# Nanobody mutations against a PadR-like regulator

A tryptophan on a β-strand stands out at this site, alongside a helical tyrosine, a glutamate and a loop bearing arginines. The target is a PadR-like family transcriptional regulator from Actinomycetes, and the binder is a 113-residue nanobody. All structures and binding outcomes here are computed, and none comes from an assay.

Target: MTTPPRLTKATLAVIDVLTAANEADPMWGLRICEEADLGPGTVYPILERLAEIGWLTSYWEAEQPSGRPRRRYYQLTGAGRMEAAAAKAARESRRRRWRPRGTAAPGFEAP

Starting nanobody: EVQLVESGGGVVQPGGSLRLSCVASRITVSLYVMAWYRQTPGNQRDWLATIDYDGRLWYADSVKGRFTVSRDNAKNTVYLQMNSLRPEDTALYYCRDLEYQYWGQGTLVTVSS

Backbone model:
Amino acid sequence: MTTPPRLTKATLAVIDVLTAANEADPMWGLRICEEADLGPGTVYPILERLAEIGWLTSYWEAEQPSGRPRRRYYQLTGAGRMEAAAAKAARESRRRRWRPRGTAAPGFEAP
Amino acid sequence: EVQLVESGGGVVQPGGSLRLSCVASRITVSLYVMAWYRQTPGNQRDWLATIDYDGRLWYADSVKGRFTVSRDNAKNTVYLQMNSLRPEDTALYYCRDLEYQYWGQGTLVTVSS
Repeated sequence: MTTPPRLTKATLAVIDVLTAANEADPMWGLRICEEADLGPGTVYPILERLAEIGWLTSYWEAEQPSGRPRRRYYQLTGAGRMEAAAAKAARESRRRRWRPRGTAAPGFEAP
Repeated sequence: EVQLVESGGGVVQPGGSLRLSCVASRITVSLYVMAWYRQTPGNQRDWLATIDYDGRLWYADSVKGRFTVSRDNAKNTVYLQMNSLRPEDTALYYCRDLEYQYWGQGTLVTVSS
């Protein structure tokens, strides 16, 4: 599936966390929940969906399966970063134009 | 490989209670993020509750106040205590480790008179 569905506000929040934070530290599911201020019931399905469409990859922390916690880290793929940025720009363009028509110029329309 | 085995399902009357169990192998449940889901026929699986390795708890609004997730580290088991059950709680209930993303086979809960 190369065409993503509509990006929800929650999905964009997860993407923003992965975009901004991946440059410094790897992200795992609960950390994403905390950073995006979203619960696991919202975040984990989003992570799975983004991985299915190839926008994310995940990998295990480099640790032994010795009972020590192993985190699944997530990061945007190169394609995911580009496609997410394009989808955000398209959403922003639609958002600017979606307002009900009025008598004012587009930049001064009342809701 | 990780195996999750749910049990404790059954038939119960509205207003009743059940405790579901999820026994894990090959992982220590206290060190992983464990969750409960349920599925009704023809629908996707719905998240219900999560307990993380720090003991932090999250619940779906639909079950908050009625369901409680907990764990027993000595038995390597995660529990879902379900109280005040309603007919709409009838579903196949699944335990899941969110890090390995495996599903168990599920245990059936039927709420009917």

Numbering is sequential along each chain, with no antibody scheme. Residues belong to the nanobody unless marked as the target's. Each step modifies the current lead, initially the starting nanobody, and is compared with it.

## Step 1: L98→M, Q101→F

Problem: Would these CDR3 mutations hurt the binder's grip?

Solution: No, they are predicted to improve it. M98 keeps leucine's contact with target Y44 and also reaches target P40. F101 rests against target E48 and R72, which glutamine only grazed, and E99 gains packing against target Y44. Fuller packing may explain the gain. This becomes the current lead.

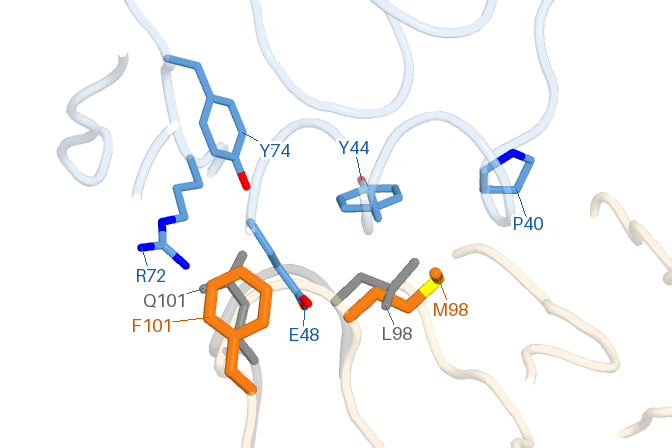
L98→M and Q101→F beside target P40, Y44, E48 and R72, with old side chains gray, new ones orange and target residues blue. Only one of the repeated predictions is pictured each time, with dashes for its possible hydrogen bonds; the discussion ignores those that don't recur across predictions.

## Step 2: Y53→F, Y100→V

Problem: Would you call the result a stronger or weaker binder?

Solution: Weaker, by prediction. F53 in CDR2 loses a hydroxyl but still meets target L30 and P69, while the smaller V100 in CDR3 still meets target W60. These unchanged contacts leave the loss unexplained.

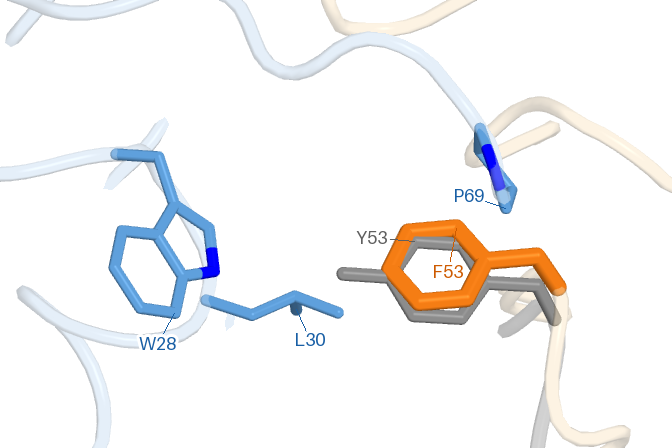
Y53→F beside target W28, L30 and P69.

## Step 3: W58→M, R96→H

Problem: Suppose both mutations are present. Is this a poorer binder?

Solution: Yes, it is predicted to be far poorer. In the current lead, CDR2's W58 covers target P40 and CDR3's R96 forms a salt bridge with target E48. The variant cannot be placed reliably, but a short, mostly neutral histidine probably sacrifices the bridge, and methionine offers proline no aromatic face.

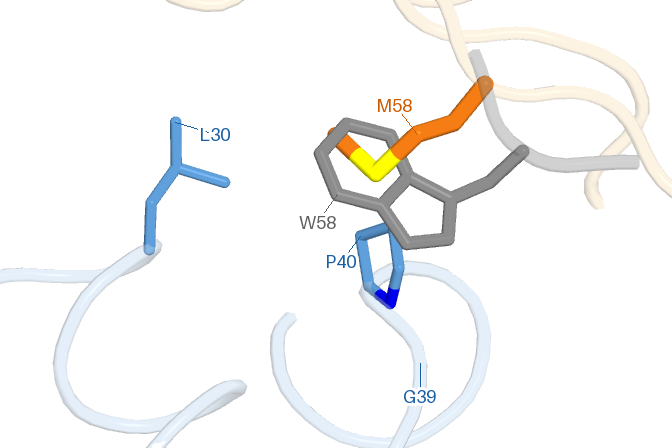
W58→M beside target L30, G39 and P40.

## Step 4: R56→K, Y100→D

Problem: Say whether this pair hurts or helps binding.

Solution: Neither, as modelled. K56 in CDR2 drops arginine's salt bridge to target E34. D100 only brushes target W60 and R72, whereas tyrosine packed against that tryptophan. Both old contacts appear dispensable, but the current lead stays.

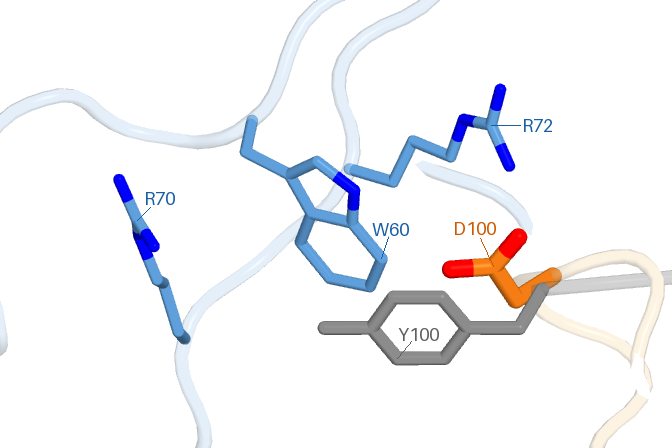
Y100→D beside target W60, R70 and R72.

## Step 5: L31→I, E99→P

Problem: Should you prioritize making this variant?

Solution: There is no particular reason to, as predicted binding is about the same. I31 in CDR1 loosens leucine's contact with target P69. P99 in CDR3 loses glutamate's hydrogen bond and packing with target Y44, but retains packing against target W60 and R72 and a backbone hydrogen bond to the latter. Y53 leaves target L30, while Y32 gains target L30 and P69, perhaps compensating. Neither mutation is kept.

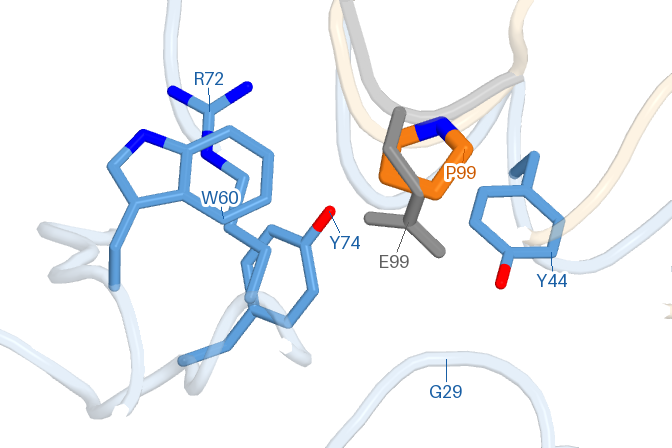
E99→P beside target Y44, W60 and R72.

## Step 6: L31→D, W58→Y

Problem: Is this variant likely to gain or lose affinity?

Solution: It is expected to lose a great deal, and no dependable binding mode emerges. L31 and W58 previously lay against target P69 and P40, respectively. A charged aspartate and a smaller ring may suit those nonpolar prolines poorly.

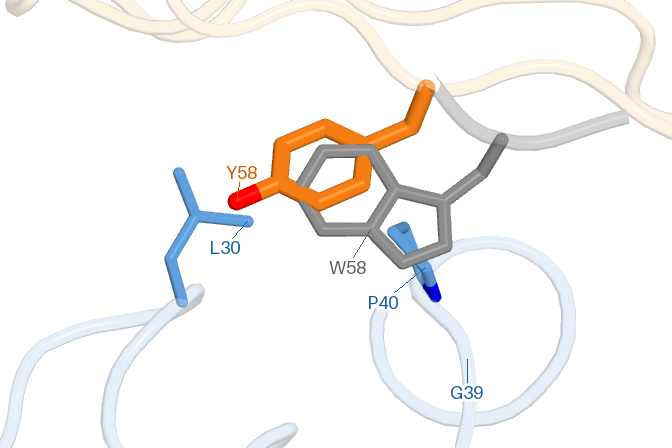
W58→Y beside target L30, G39 and P40.

## Step 7: T50→W, F101→W

Problem: Would two tryptophans hurt the binder's grip?

Solution: Yes, predicted binding weakens sharply. In the current lead, CDR2's T50 fits against target P40, and F101 against target E48 and R72. Added bulk could crowd either spot, although the variant's placement is too uncertain to tell.

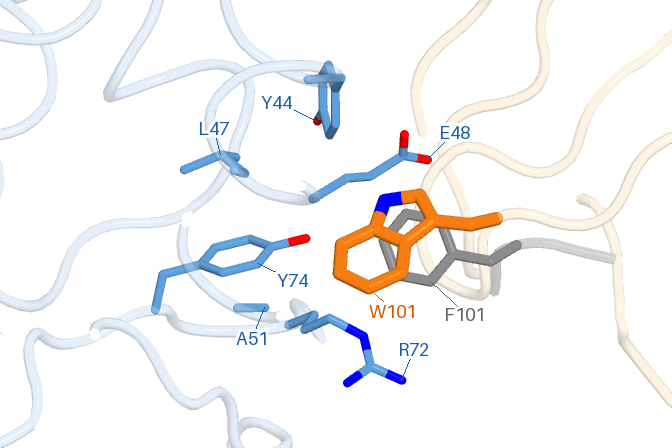
F101→W beside target Y44, E48 and R72.

## Step 8: D52→N, R56→Q

Problem: Do these CDR2 mutations give a stronger or weaker binder?

Solution: A weaker one is predicted, with no reliable arrangement. Neutral amides replace D52, which touches target L30, and R56, which pairs with target E34. Step 4 tolerates losing that bridge, so suspicion falls on D52→N, though it is never tested alone.

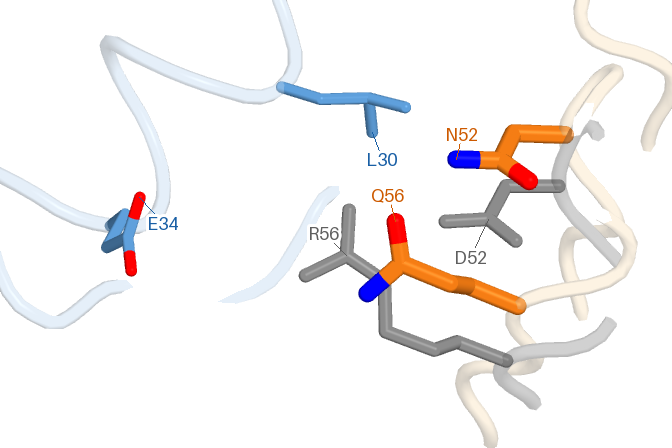
D52→N and R56→Q beside target L30 and E34.

## Step 9: L31→A, F101→L

Problem: Suppose both side chains shrink. Does the binder become poorer?

Solution: Yes, computed binding falls, and the complex is uncertain. Alanine offers target P69 less surface than L31 does, and leucine may not reproduce the ring's fit against target E48 and R72.

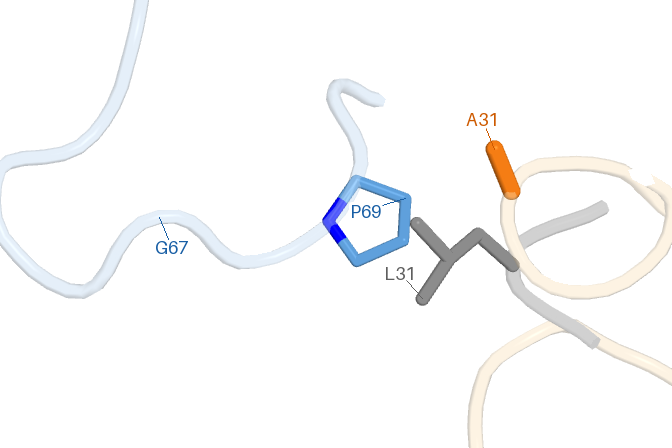
L31→A beside target G67 and P69.

## Step 10: Y53→L, F101→N

Problem: Say whether replacing these rings hurts or helps.

Solution: It hurts predicted binding. L53 lets go of target L30 and P69, and N101 of target E48 and R72. New packing by W47 against target P40 and R56 against target E34 apparently cannot make up the difference.

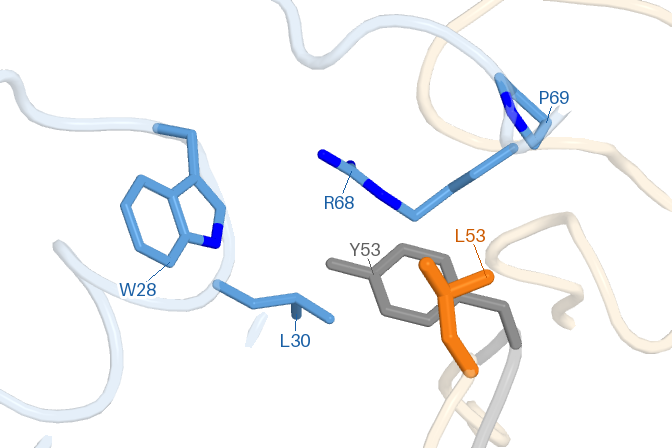
Y53→L beside target W28, L30, R68 and P69.

## Step 11: Y53→F, E99→L

Problem: Does this pair deserve priority?

Solution: No, predicted binding falls steeply, leaving no trustworthy pose. Leucine cannot make E99's side-chain hydrogen bond to target Y44, but neither can the proline tolerated in step 5. Leucine's shape, or the hydroxyl lost from Y53 beside target L30 and P69, may matter instead.

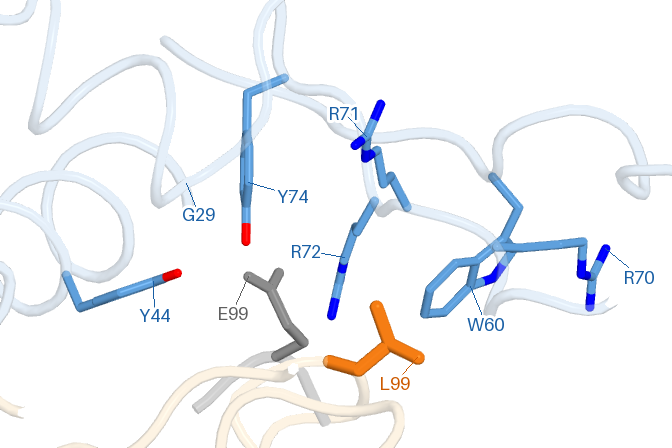
E99→L beside target Y44, W60 and R72.

## Step 12: L31→K, E99→D

Problem: Assess whether affinity is likely to rise or fall.

Solution: It is expected to fall. K31 loses leucine's hold on target P69. The shorter D99 still hydrogen-bonds to target Y44, but gives up its packing and the backbone bond to target R72. Y53 also leaves target P69, and F101 leaves target E48. New contacts from Y32 and Y100 to target P69, plus a Y100 hydrogen bond to target R70's backbone, seem insufficient.

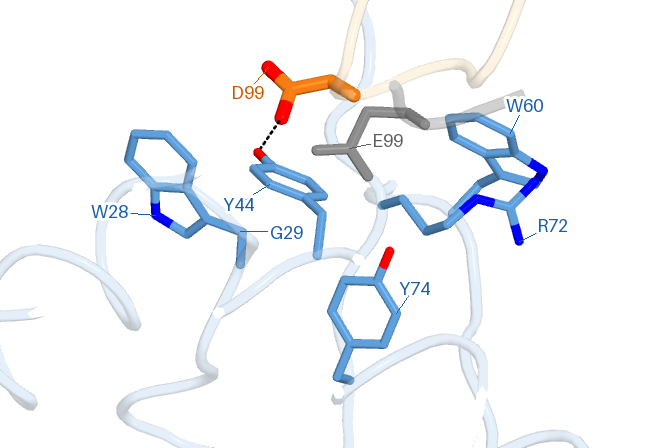
E99→D beside target Y44, W60 and R72.

## Step 13: Y53→L, M98→I

Problem: Would this variant hurt the binder's grip?

Solution: Yes, modelled binding weakens. L53 abandons target L30 and P69 and merely skims target R71. The branched I98 keeps target Y44 but misses target P40. T50 also loses that proline, and R96 loses its salt bridge. Fresh contacts from L31, Y32 and W47 suggest a shifted fit.

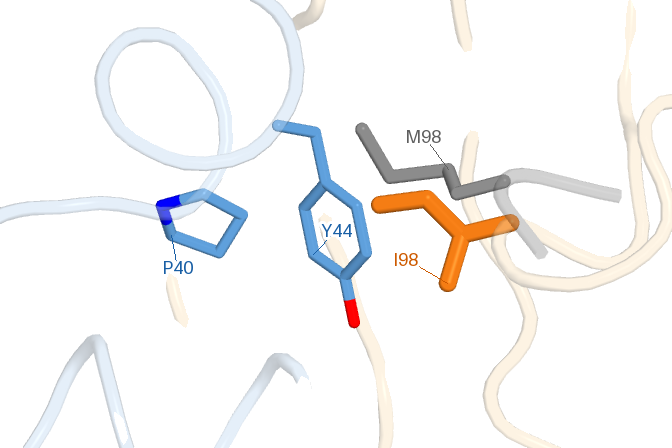
M98→I beside target P40 and Y44.

## Step 14: Y32→R, V33→I

Problem: Would you call this CDR1 variant stronger or weaker?

Solution: Far stronger, by prediction. Y32 had no consistent partner, whereas R32 lies against target W60, plausibly through cation–π attraction. I33 keeps valine's contact with target L30 and adds a carbon that may fill space better. Either could drive the gain, and both enter the current lead.

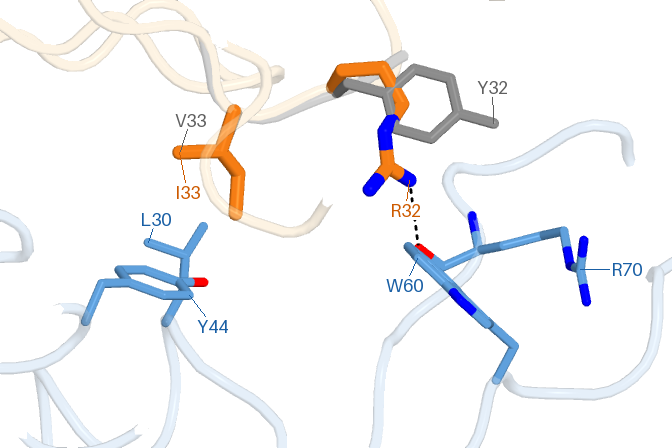
Y32→R and V33→I beside target L30, Y44, W60 and R70.

## Step 15: Y53→K, F101→W

Problem: Suppose these mutations are added. Is the binder poorer?

Solution: Yes, it is predicted to be much poorer, with no convincing placement. Lysine puts a charge where Y53 meets nonpolar target L30 and P69. F101 by now only grazes target E48, and tryptophan may be too bulky there, consistent with step 7.

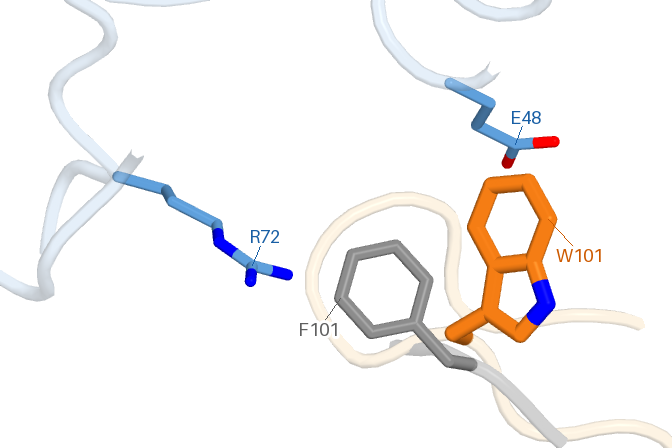
F101→W, laid onto the earlier design's pose, beside target E48 and R72.

## Step 16: Y100→I, F101→M

Problem: Say whether these CDR3 mutations hurt or help.

Solution: They help predicted binding. I100 retains little of tyrosine's packing against target W60, but M101 settles against target E48, which phenylalanine hardly reached. Methionine's flexibility may improve the fit, though neither mutation is isolated. This becomes the current lead.

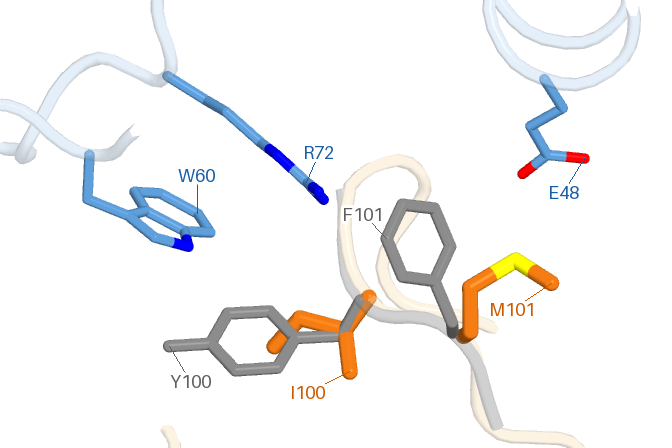
Y100→I and F101→M beside target E48, W60 and R72.

## The resulting nanobody

The best design comes from step 16 and carries Y32→R, V33→I, L98→M, Y100→I and Q101→M. It is predicted to bind far better than the start, with a confidently modelled interface.

Final sequence: EVQLVESGGGVVQPGGSLRLSCVASRITVSLRIMAWYRQTPGNQRDWLATIDYDGRLWYADSVKGRFTVSRDNAKNTVYLQMNSLRPEDTALYYCRDMEIMYWGQGTLVTVSS

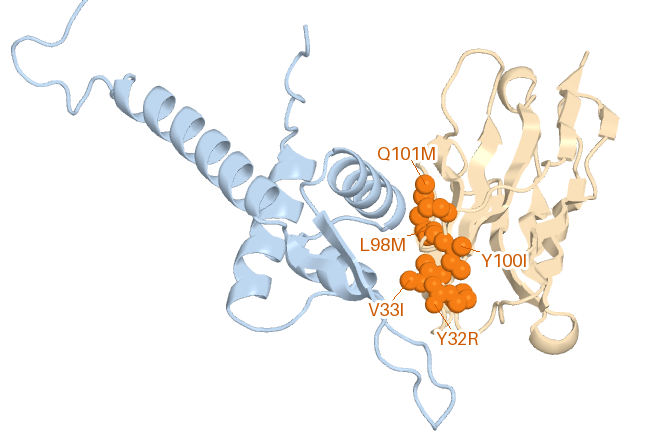
The final complex, with the target pale blue, the binder pale orange and side chains that differ from the start as orange spheres.

## What this target wants

The predictions favor nonpolar cover for target L30, P40 and P69, supplied by L31, I33, Y53, W58 and M98, with T50 and D52 alongside. They also favor R32 against target W60, a positive R96 and flexible M101 at target E48, and a residue 99 that packs against target W60 and R72 while keeping its backbone hydrogen bond. Positions 56 and 100 appear more forgiving.

They disfavor replacing Y53 or W58, neutralizing D52 or R96, tiny or charged residues at 31, leucine or aspartate at 99, and tryptophan at 50 or 101. Because every step pairs two mutations, each single-position preference remains an inference.